# Side-chain recognition between a minibinder and a Clostridioides regulator

The target was a helix-turn-helix transcriptional regulator from Clostridioides.

Target sequence: MDASQRIKYLRENMSMSQKELSEKANINTSVMNRIESGERAIRDDELIIFAKIFDVSTDYILGLSDTEKLNIDESYEFIDSLNSTDDIKELIKVVLSLDEETRDKMLKIAKVFVTEKNIEHNDN

Starting minibinder sequence: DPGLLFELLQGIVDKMERKIKTAKEAKEHLASLEKGLAQAEALHEKLVKAGASKIKIAIAEYNVVTYQGFIFATEDYIKELEKAERAANGEN

The predicted pose of the binder on its target:
């Protein structure tokens, strides 16, 4: 997987549109599309920005690190290996498909939902 | 999609309420969930200590939070079942 493919992979794993990544990186959307297709080379300063956005090393994006970031298939395999019920595994897979901001919001909502159900008046 | 997550969560709770009809059964289910939570917490702690990838640690955290949520739902359901059983025995 080359650097362009890794950027696309990382963006899609975060459920981020090309427009959203372009805005975070301060890069024109049409330029972002050409970066991901491999039609345009990634500049060194852009590589550092991508590494920060995705919270990975520049070496990982370039394919120079022996340590692989867990890809989506490996994430699903890890989830399936959990000693948990299938219902819980399915929920985790749905959460994993969301971007980080949405995941954080959904975890907070899930906690509030459980709390409200527990204090919901169902007696008297 | 956040709506999908809510639908899955509600579906799991509905399945529990359809399948488990007595307070005794619900308490057995709760004990199973508590065992699952302990295992989920142990795995999360192990991955953090080992310096596992951020995504594996996040997955393990989601596992813990999901068990916590179902424990709360099951505890609430036990209260409902106990109330209904008392009412069936003529208690108010």
């Amino acid at each position: 997987m080359d650097a362009s493919q890794r950027i696309k992979y990382l963006r899609e794993n975060m459920s981020m549109s090309q427009k959203e990544l372009s805005e975070k990186a301060n890069i024109n959307t049409s330029v972002m599309n050409r970066i991901e297709s491999g039609e345009r080379a990634i500049r060194d300063d852009e590589l550092i920005i991508f590494a920060k956005i995705f919270d990975v090393s520049t070496d990982y994006i370039l394919g120079l690190s022996d340590t692989e970031k867990l890809n989506i298939d490996e994430s699903y395999e890890f989830i399936d290996s959990l000693n948990s019920t299938d219902d819980i595994k399915e929920l985790i897979k749905v959460v994993l498909s969301l971007d980080e901001e949405t995941r954080d919001k959904m975890l907070k909502i899930a906690k509030v939902f459980v709390t409200e159900k527990n204090i919901e008046h169902n007696d008297n | 999609d956040p709506g999908l997550l809510f639908e899955l969560l509600q579906g799991i709770v509905d399945k529990m309420e359809r399948k488990i009809k007595t307070a005794k059964e619900a308490k057995e289910h709760l004990a199973s969930l508590e065992k699952g939570l302990a295992q989920a917490e142990a795995l999360h702690e192990k991955l953090v200590k080992a310096g596992a990838s951020k995504i594996k640690i996040a997955i393990a955290e989601y596992n813990v939070v999901t068990y916590q949520g179902f424990i709360f739902a099951t505890e609430d359901y036990i209260k409902e079942l106990e109330k209904a059983e008392r009412a069936a025995n003529g208690e108010n």

All structures and binding outcomes described here were computed rather than measured.

## The hydrophobic patch and its surroundings

The first variant, Q10M with I59T, was predicted to be unfavorable to binding relative to the starting design, which remained the reference. Binder I59, on helix 3, had rested against target S75, F78, I79 and L96, whereas binder Q10 had no consistent partner. The variant could not be placed reliably on the target. A smaller, more polar threonine plausibly suited this largely hydrophobic patch less well, although the two edits were not separated.

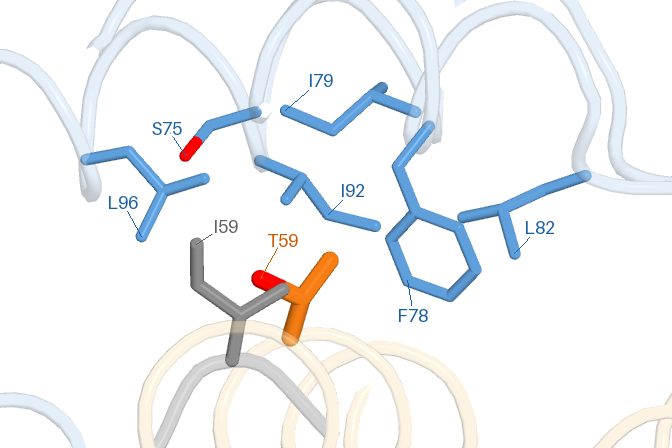
Binder I59T beside target S75, F78, I79, L82, I92 and L96, with the old side chain gray, the new one orange and target residues blue. Throughout, dashed lines are the polar contacts of just the one model drawn; the text counts only contacts that most of the models share.

S53A was probably indistinguishable from the reference in computed binding. The serine, in a binder loop, had made no lasting contact, and alanine only grazed target E68. Elsewhere, binder V65 gained packing against target A110, while contacts with target F78 and S75 and a hydrogen bond from binder Y62 to target R103 lapsed. The edit was not kept.

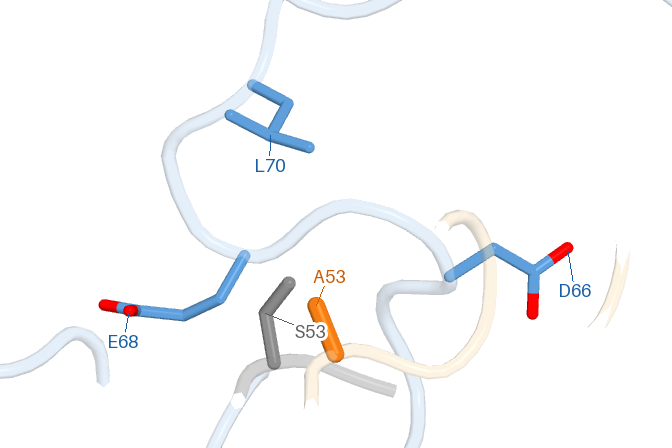
Binder S53A with target D66, E68 and L70.

For the variant combining F6Y and E80D, predicted binding persisted essentially unchanged. Neither binder F6 on helix 1 nor E80 on helix 3 had engaged the target steadily. The tyrosine merely brushed target E120 and the aspartate stayed free, so these conservative edits apparently had little to disturb. Neither was retained.

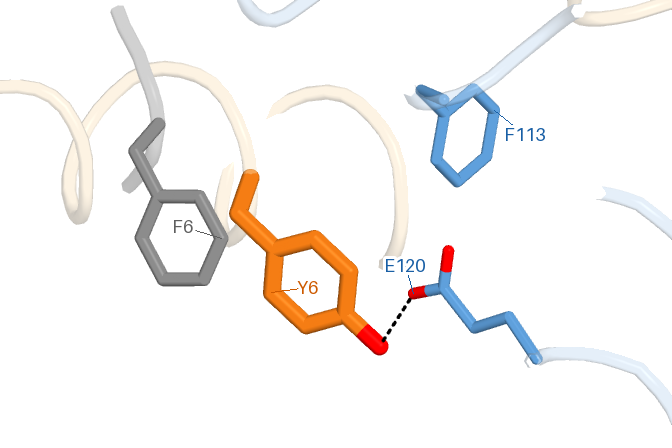
Binder F6Y with target F113 and E120.

## Along helices 1 and 3

F72N looked neutral in the predictions and was set aside. Binder F72, on helix 3, had leaned on target V114, which asparagine scarcely reached. The binder shifted, losing some contacts but bringing its I59 against target I92 and its V65 against target A110. That rearrangement may have offset the missing ring.

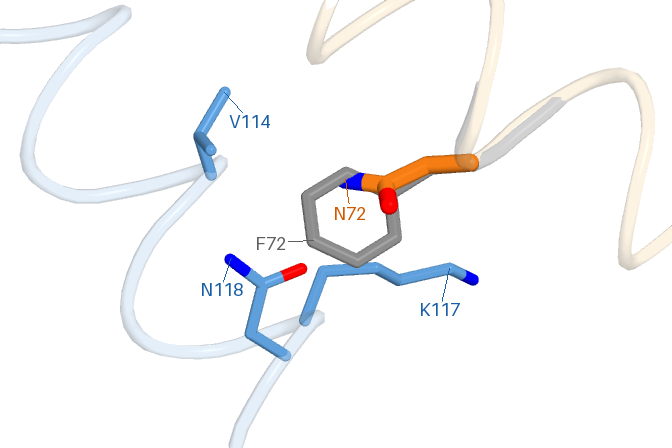
Binder F72N with target V114, K117 and N118, the old binder superimposed on the new pose.

The computed verdict on D76S was that binding held steady. Binder D76, farther along helix 3, had only skimmed target K117, and serine found no regular partner as the pose shifted. The opposite charges had apparently contributed little at such a glancing contact. The reference kept its aspartate.

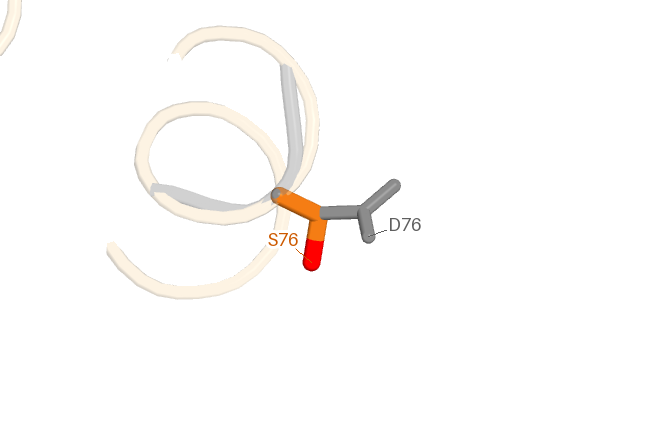
Binder D76S, with the old binder superimposed on the new pose and no target residue near enough to draw.

The L8E variant was expected to bind about as tightly as the reference and was not adopted. Binder L8, on helix 1, had packed against target E90, L91 and V94, while glutamate made only slight contact with the last two. A salt bridge appeared between binder D76 and target K117, possibly compensating for the lost hydrophobic packing.

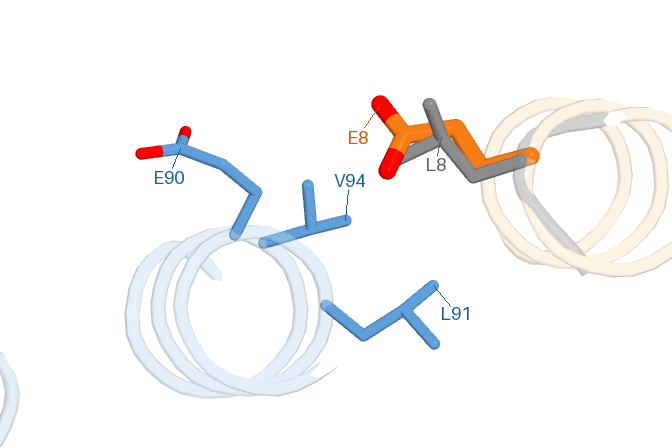
Binder L8E with target E90, L91 and V94, the old binder overlaid on the new pose.

F72W and D76K, placed together in the reference, seemed inconsequential for modelled binding. The pose moved, and the larger ring at binder position 72 exchanged packing on target V114 for a light touch on target F113. Lysine at binder position 76 lost the aspartate's marginal contact with target K117. Neither position appeared demanding in this background, and both edits were dropped.

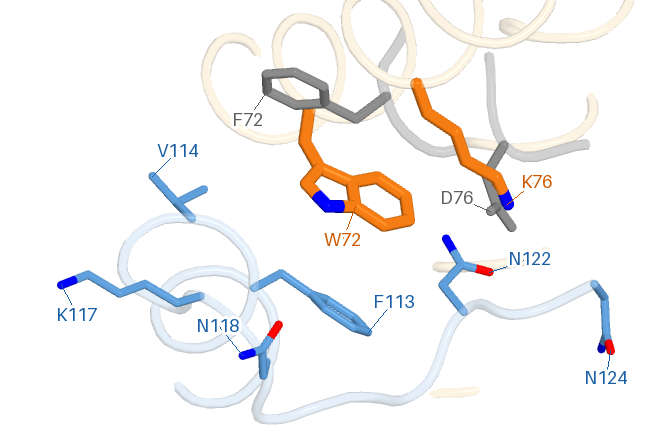
Binder F72W and D76K with target F113, V114, K117, N118, N122 and N124.

D1A with N63Q was probably no tighter or looser than the reference in predicted binding. The binder's first residue grazed target L98 in either form. On helix 3, glutamine reproduced the asparagine's packing against target L82 and I92 and its hydrogen bond to target S84, suggesting that the site accepted an amide of either length. Binder Y67 also gained a hydrogen bond to that serine, but the reference stood.

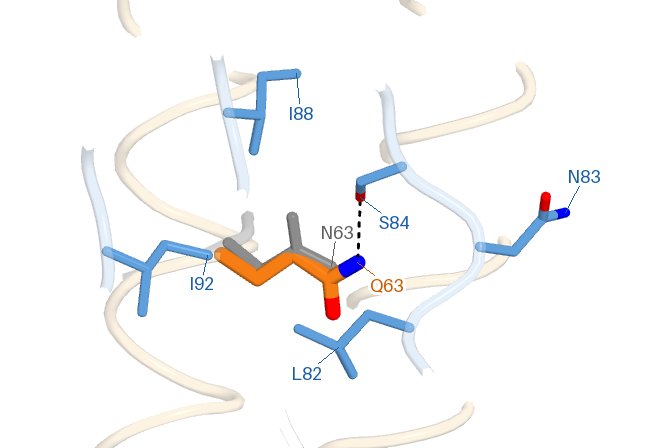
Binder N63Q with target L82, N83, S84, I88 and I92.

For L8V with E80K, computed binding stayed about the same, and neither edit was carried forward. The shorter valine at binder position 8 retained target L91 but gave up target E90 and V94. Binder position 80 lacked a steady partner with either charge. Together with L8E, this suggested that the full reach of the leucine was dispensable.

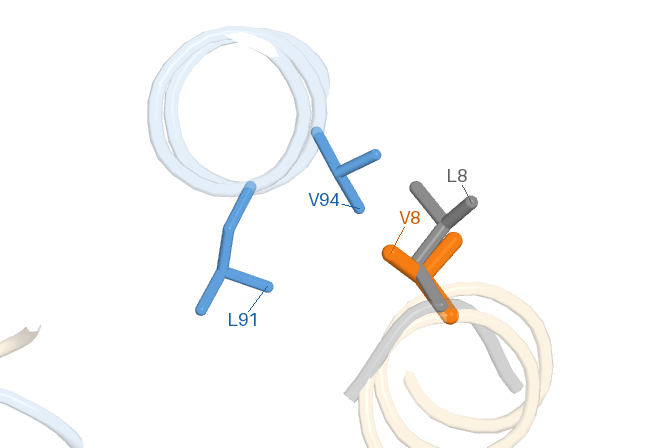
Binder L8V with target L91 and V94, the old binder overlaid on the new pose.

## The surface around target I79 and I88

I59N with K83R looked like a large step backward in the predictions and was rejected. Binder K83, on helix 3, had made no stable contact, whereas binder I59 had covered target S75, F78, I79 and L96. No dependable pose emerged from which to read new contacts. The likelier cause was the asparagine, since burying an amide against nonpolar side chains leaves its hydrogen-bonding groups unsatisfied, but that edit was not tested alone.

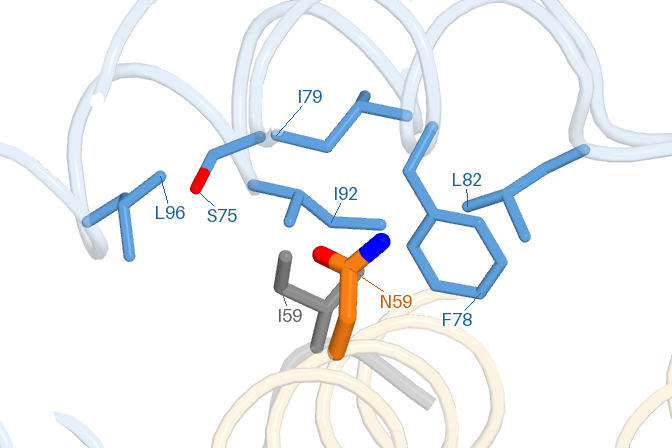
Binder I59N with target S75, F78, I79, L82, I92 and L96, the variant superimposed on the earlier design's pose.

The verdict on F70V was a large improvement in predicted binding, and this variant became the reference. Binder F70, on helix 3, had pressed against target I88, yet valine made no persistent target contact. Instead, binder I12 now met target I88, binder I59 replaced Y62 against target I92, and binder L4 moved from target V94 to L98. Binder L5 lost target V95. The bulky ring may have kept the helices from settling onto the target, so that removing one contact allowed a better overall fit.

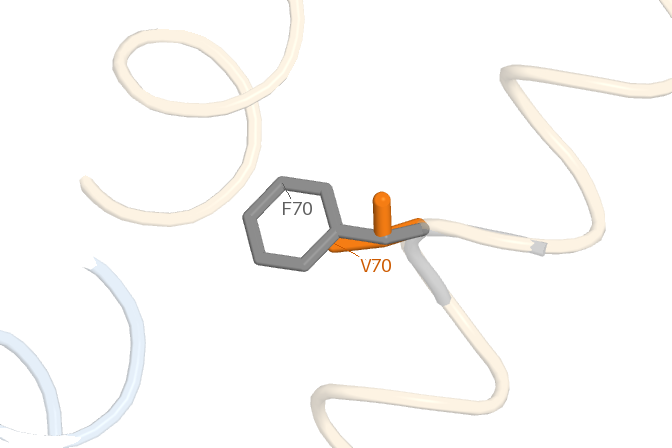
Binder F70V, with the old binder overlaid on the new pose and no target residue within drawing distance.

The variant carrying F6N and I12K was predicted to bind far less tightly than this new reference and was discarded. On helix 1, binder F6 had by now settled against target F113, and binder I12 against target D87, I88 and L91. Asparagine kept only a trace of contact with target F113, and lysine hardly reached target D87, forming no salt bridge. Lost hydrophobic packing was a reasonable explanation, although the share belonging to each edit was unknown.

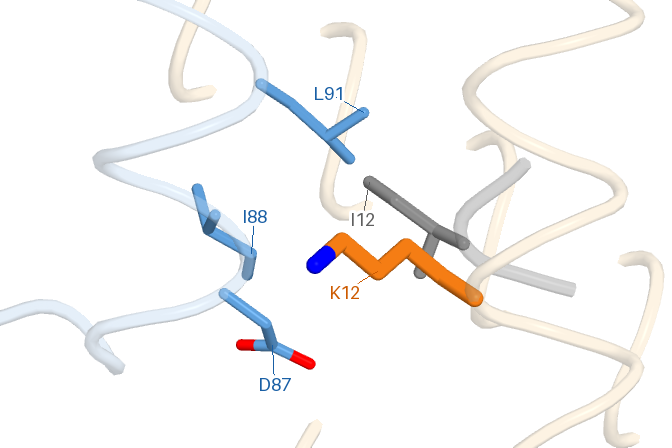
Binder I12K with target D87, I88 and L91.

## The target helix from E100 to H121

L5F and E75M together seemed favorable to modelled binding, and both entered the reference. On helix 1, binder L5 had contacted target L91, while phenylalanine also reached target M106 and A110. On helix 3, methionine lay against target H121 where glutamate had lacked a partner. Binder V65 added packing on target K111 and V114, and binder Y67 formed a hydrogen bond to the backbone of target T85. Both edits offered more nonpolar surface, and either or both could have supplied the gain.

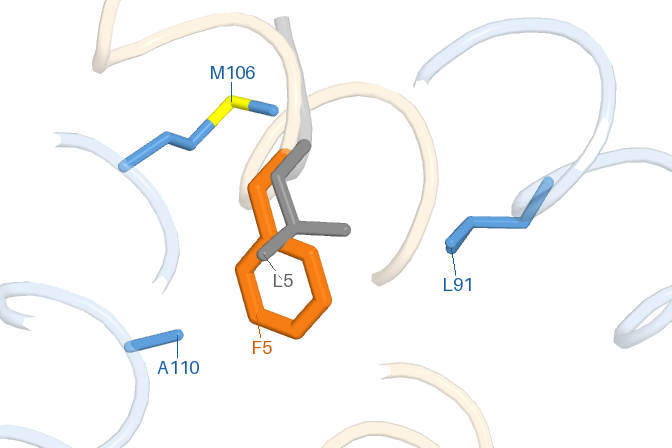
Binder L5F with target L91, M106 and A110.

Y62R was predicted to bind much more loosely than the updated reference and was not kept. Binder Y62, on helix 3, had nestled against target V95, M106 and L107, with hydrogen bonds to the backbone of target R103 and L107. Of these contacts, arginine preserved only the packing on V95, and it brought a positive charge close to target R103. Repulsion probably compounded the loss of ring packing and hydrogen bonds.

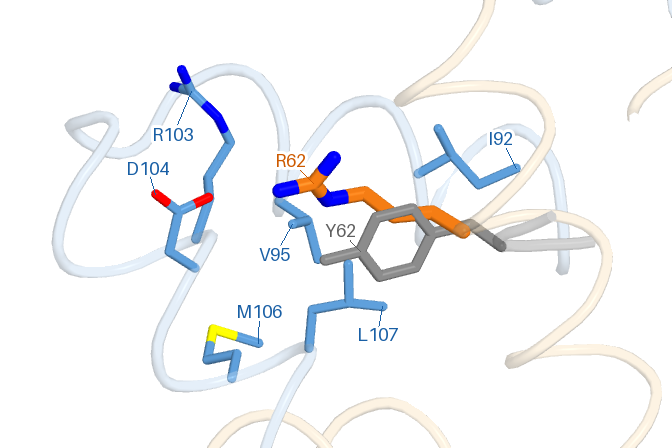
Binder Y62R with target I92, V95, R103, D104, M106 and L107.

For K54S, predicted binding remained much as before, leaving the reference in place. Binder K54, early in helix 3, had formed a salt bridge with target E100, whereas serine only brushed target T67. The ion pair seemed to add little, as often happens when water competes for charged groups.

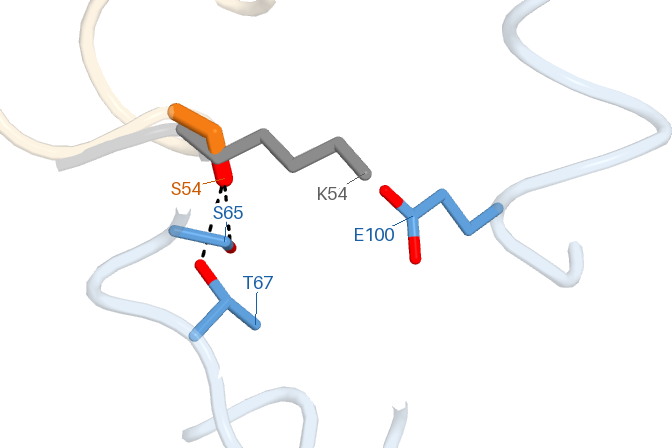
Binder K54S with target S65, T67 and E100.

K54A with I59S looked like a setback for computed binding, and neither edit was retained. Alanine gave up the salt bridge to target E100. Binder I59 had spanned target F78, I79, I92 and L96, but serine reached only F78. Because K54S had removed the same salt bridge without evident cost, the lost hydrophobic coverage was the more plausible cause.

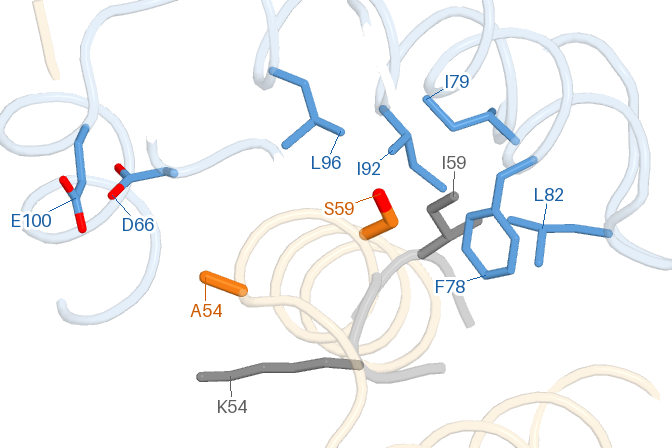
Binder I59S and K54A with target D66, F78, I79, L82, I92, L96 and E100.

## The interface as a whole

The best design carried F70V, L5F and E75M, and was predicted to bind far better than the starting design.

Final sequence: DPGLFFELLQGIVDKMERKIKTAKEAKEHLASLEKGLAQAEALHEKLVKAGASKIKIAIAEYNVVTYQGVIFATMDYIKELEKAERAANGEN

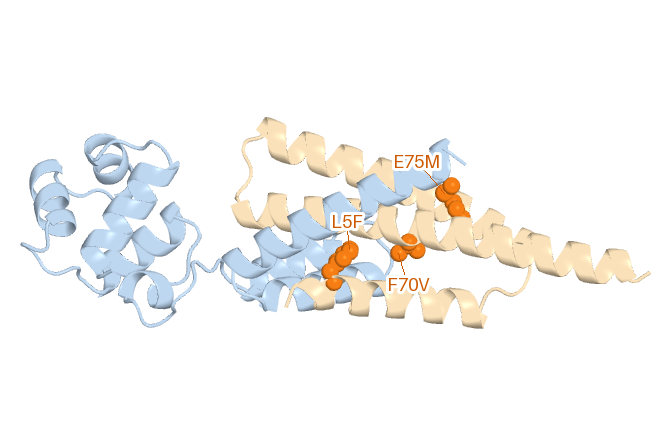
The whole final complex, with the target pale blue, the binder pale orange and side chains that differ from the start as orange spheres.

The predictions favored broad hydrophobic contact from binder helices 1 and 3. The clearest single-edit evidence supported tyrosine over arginine at binder position 62, where the ring combined packing with hydrogen bonds to the target backbone, and compact valine over phenylalanine at position 70. Paired edits supported isoleucine at binder position 59 against target F78, I79, I92 and L96. They also favored binder F6 with I12, and F5 with M75, without resolving the members of either pair.

Binder positions 8, 53, 54, 72, 76 and 80 tolerated the replacements tried, and position 63 accepted either amide, although most were examined only before F70V rearranged the contacts. The predictions argued against small polar residues at binder position 59, a positive charge beside target R103, a bulky ring at binder position 70, and making binder positions 6 and 12 polar together.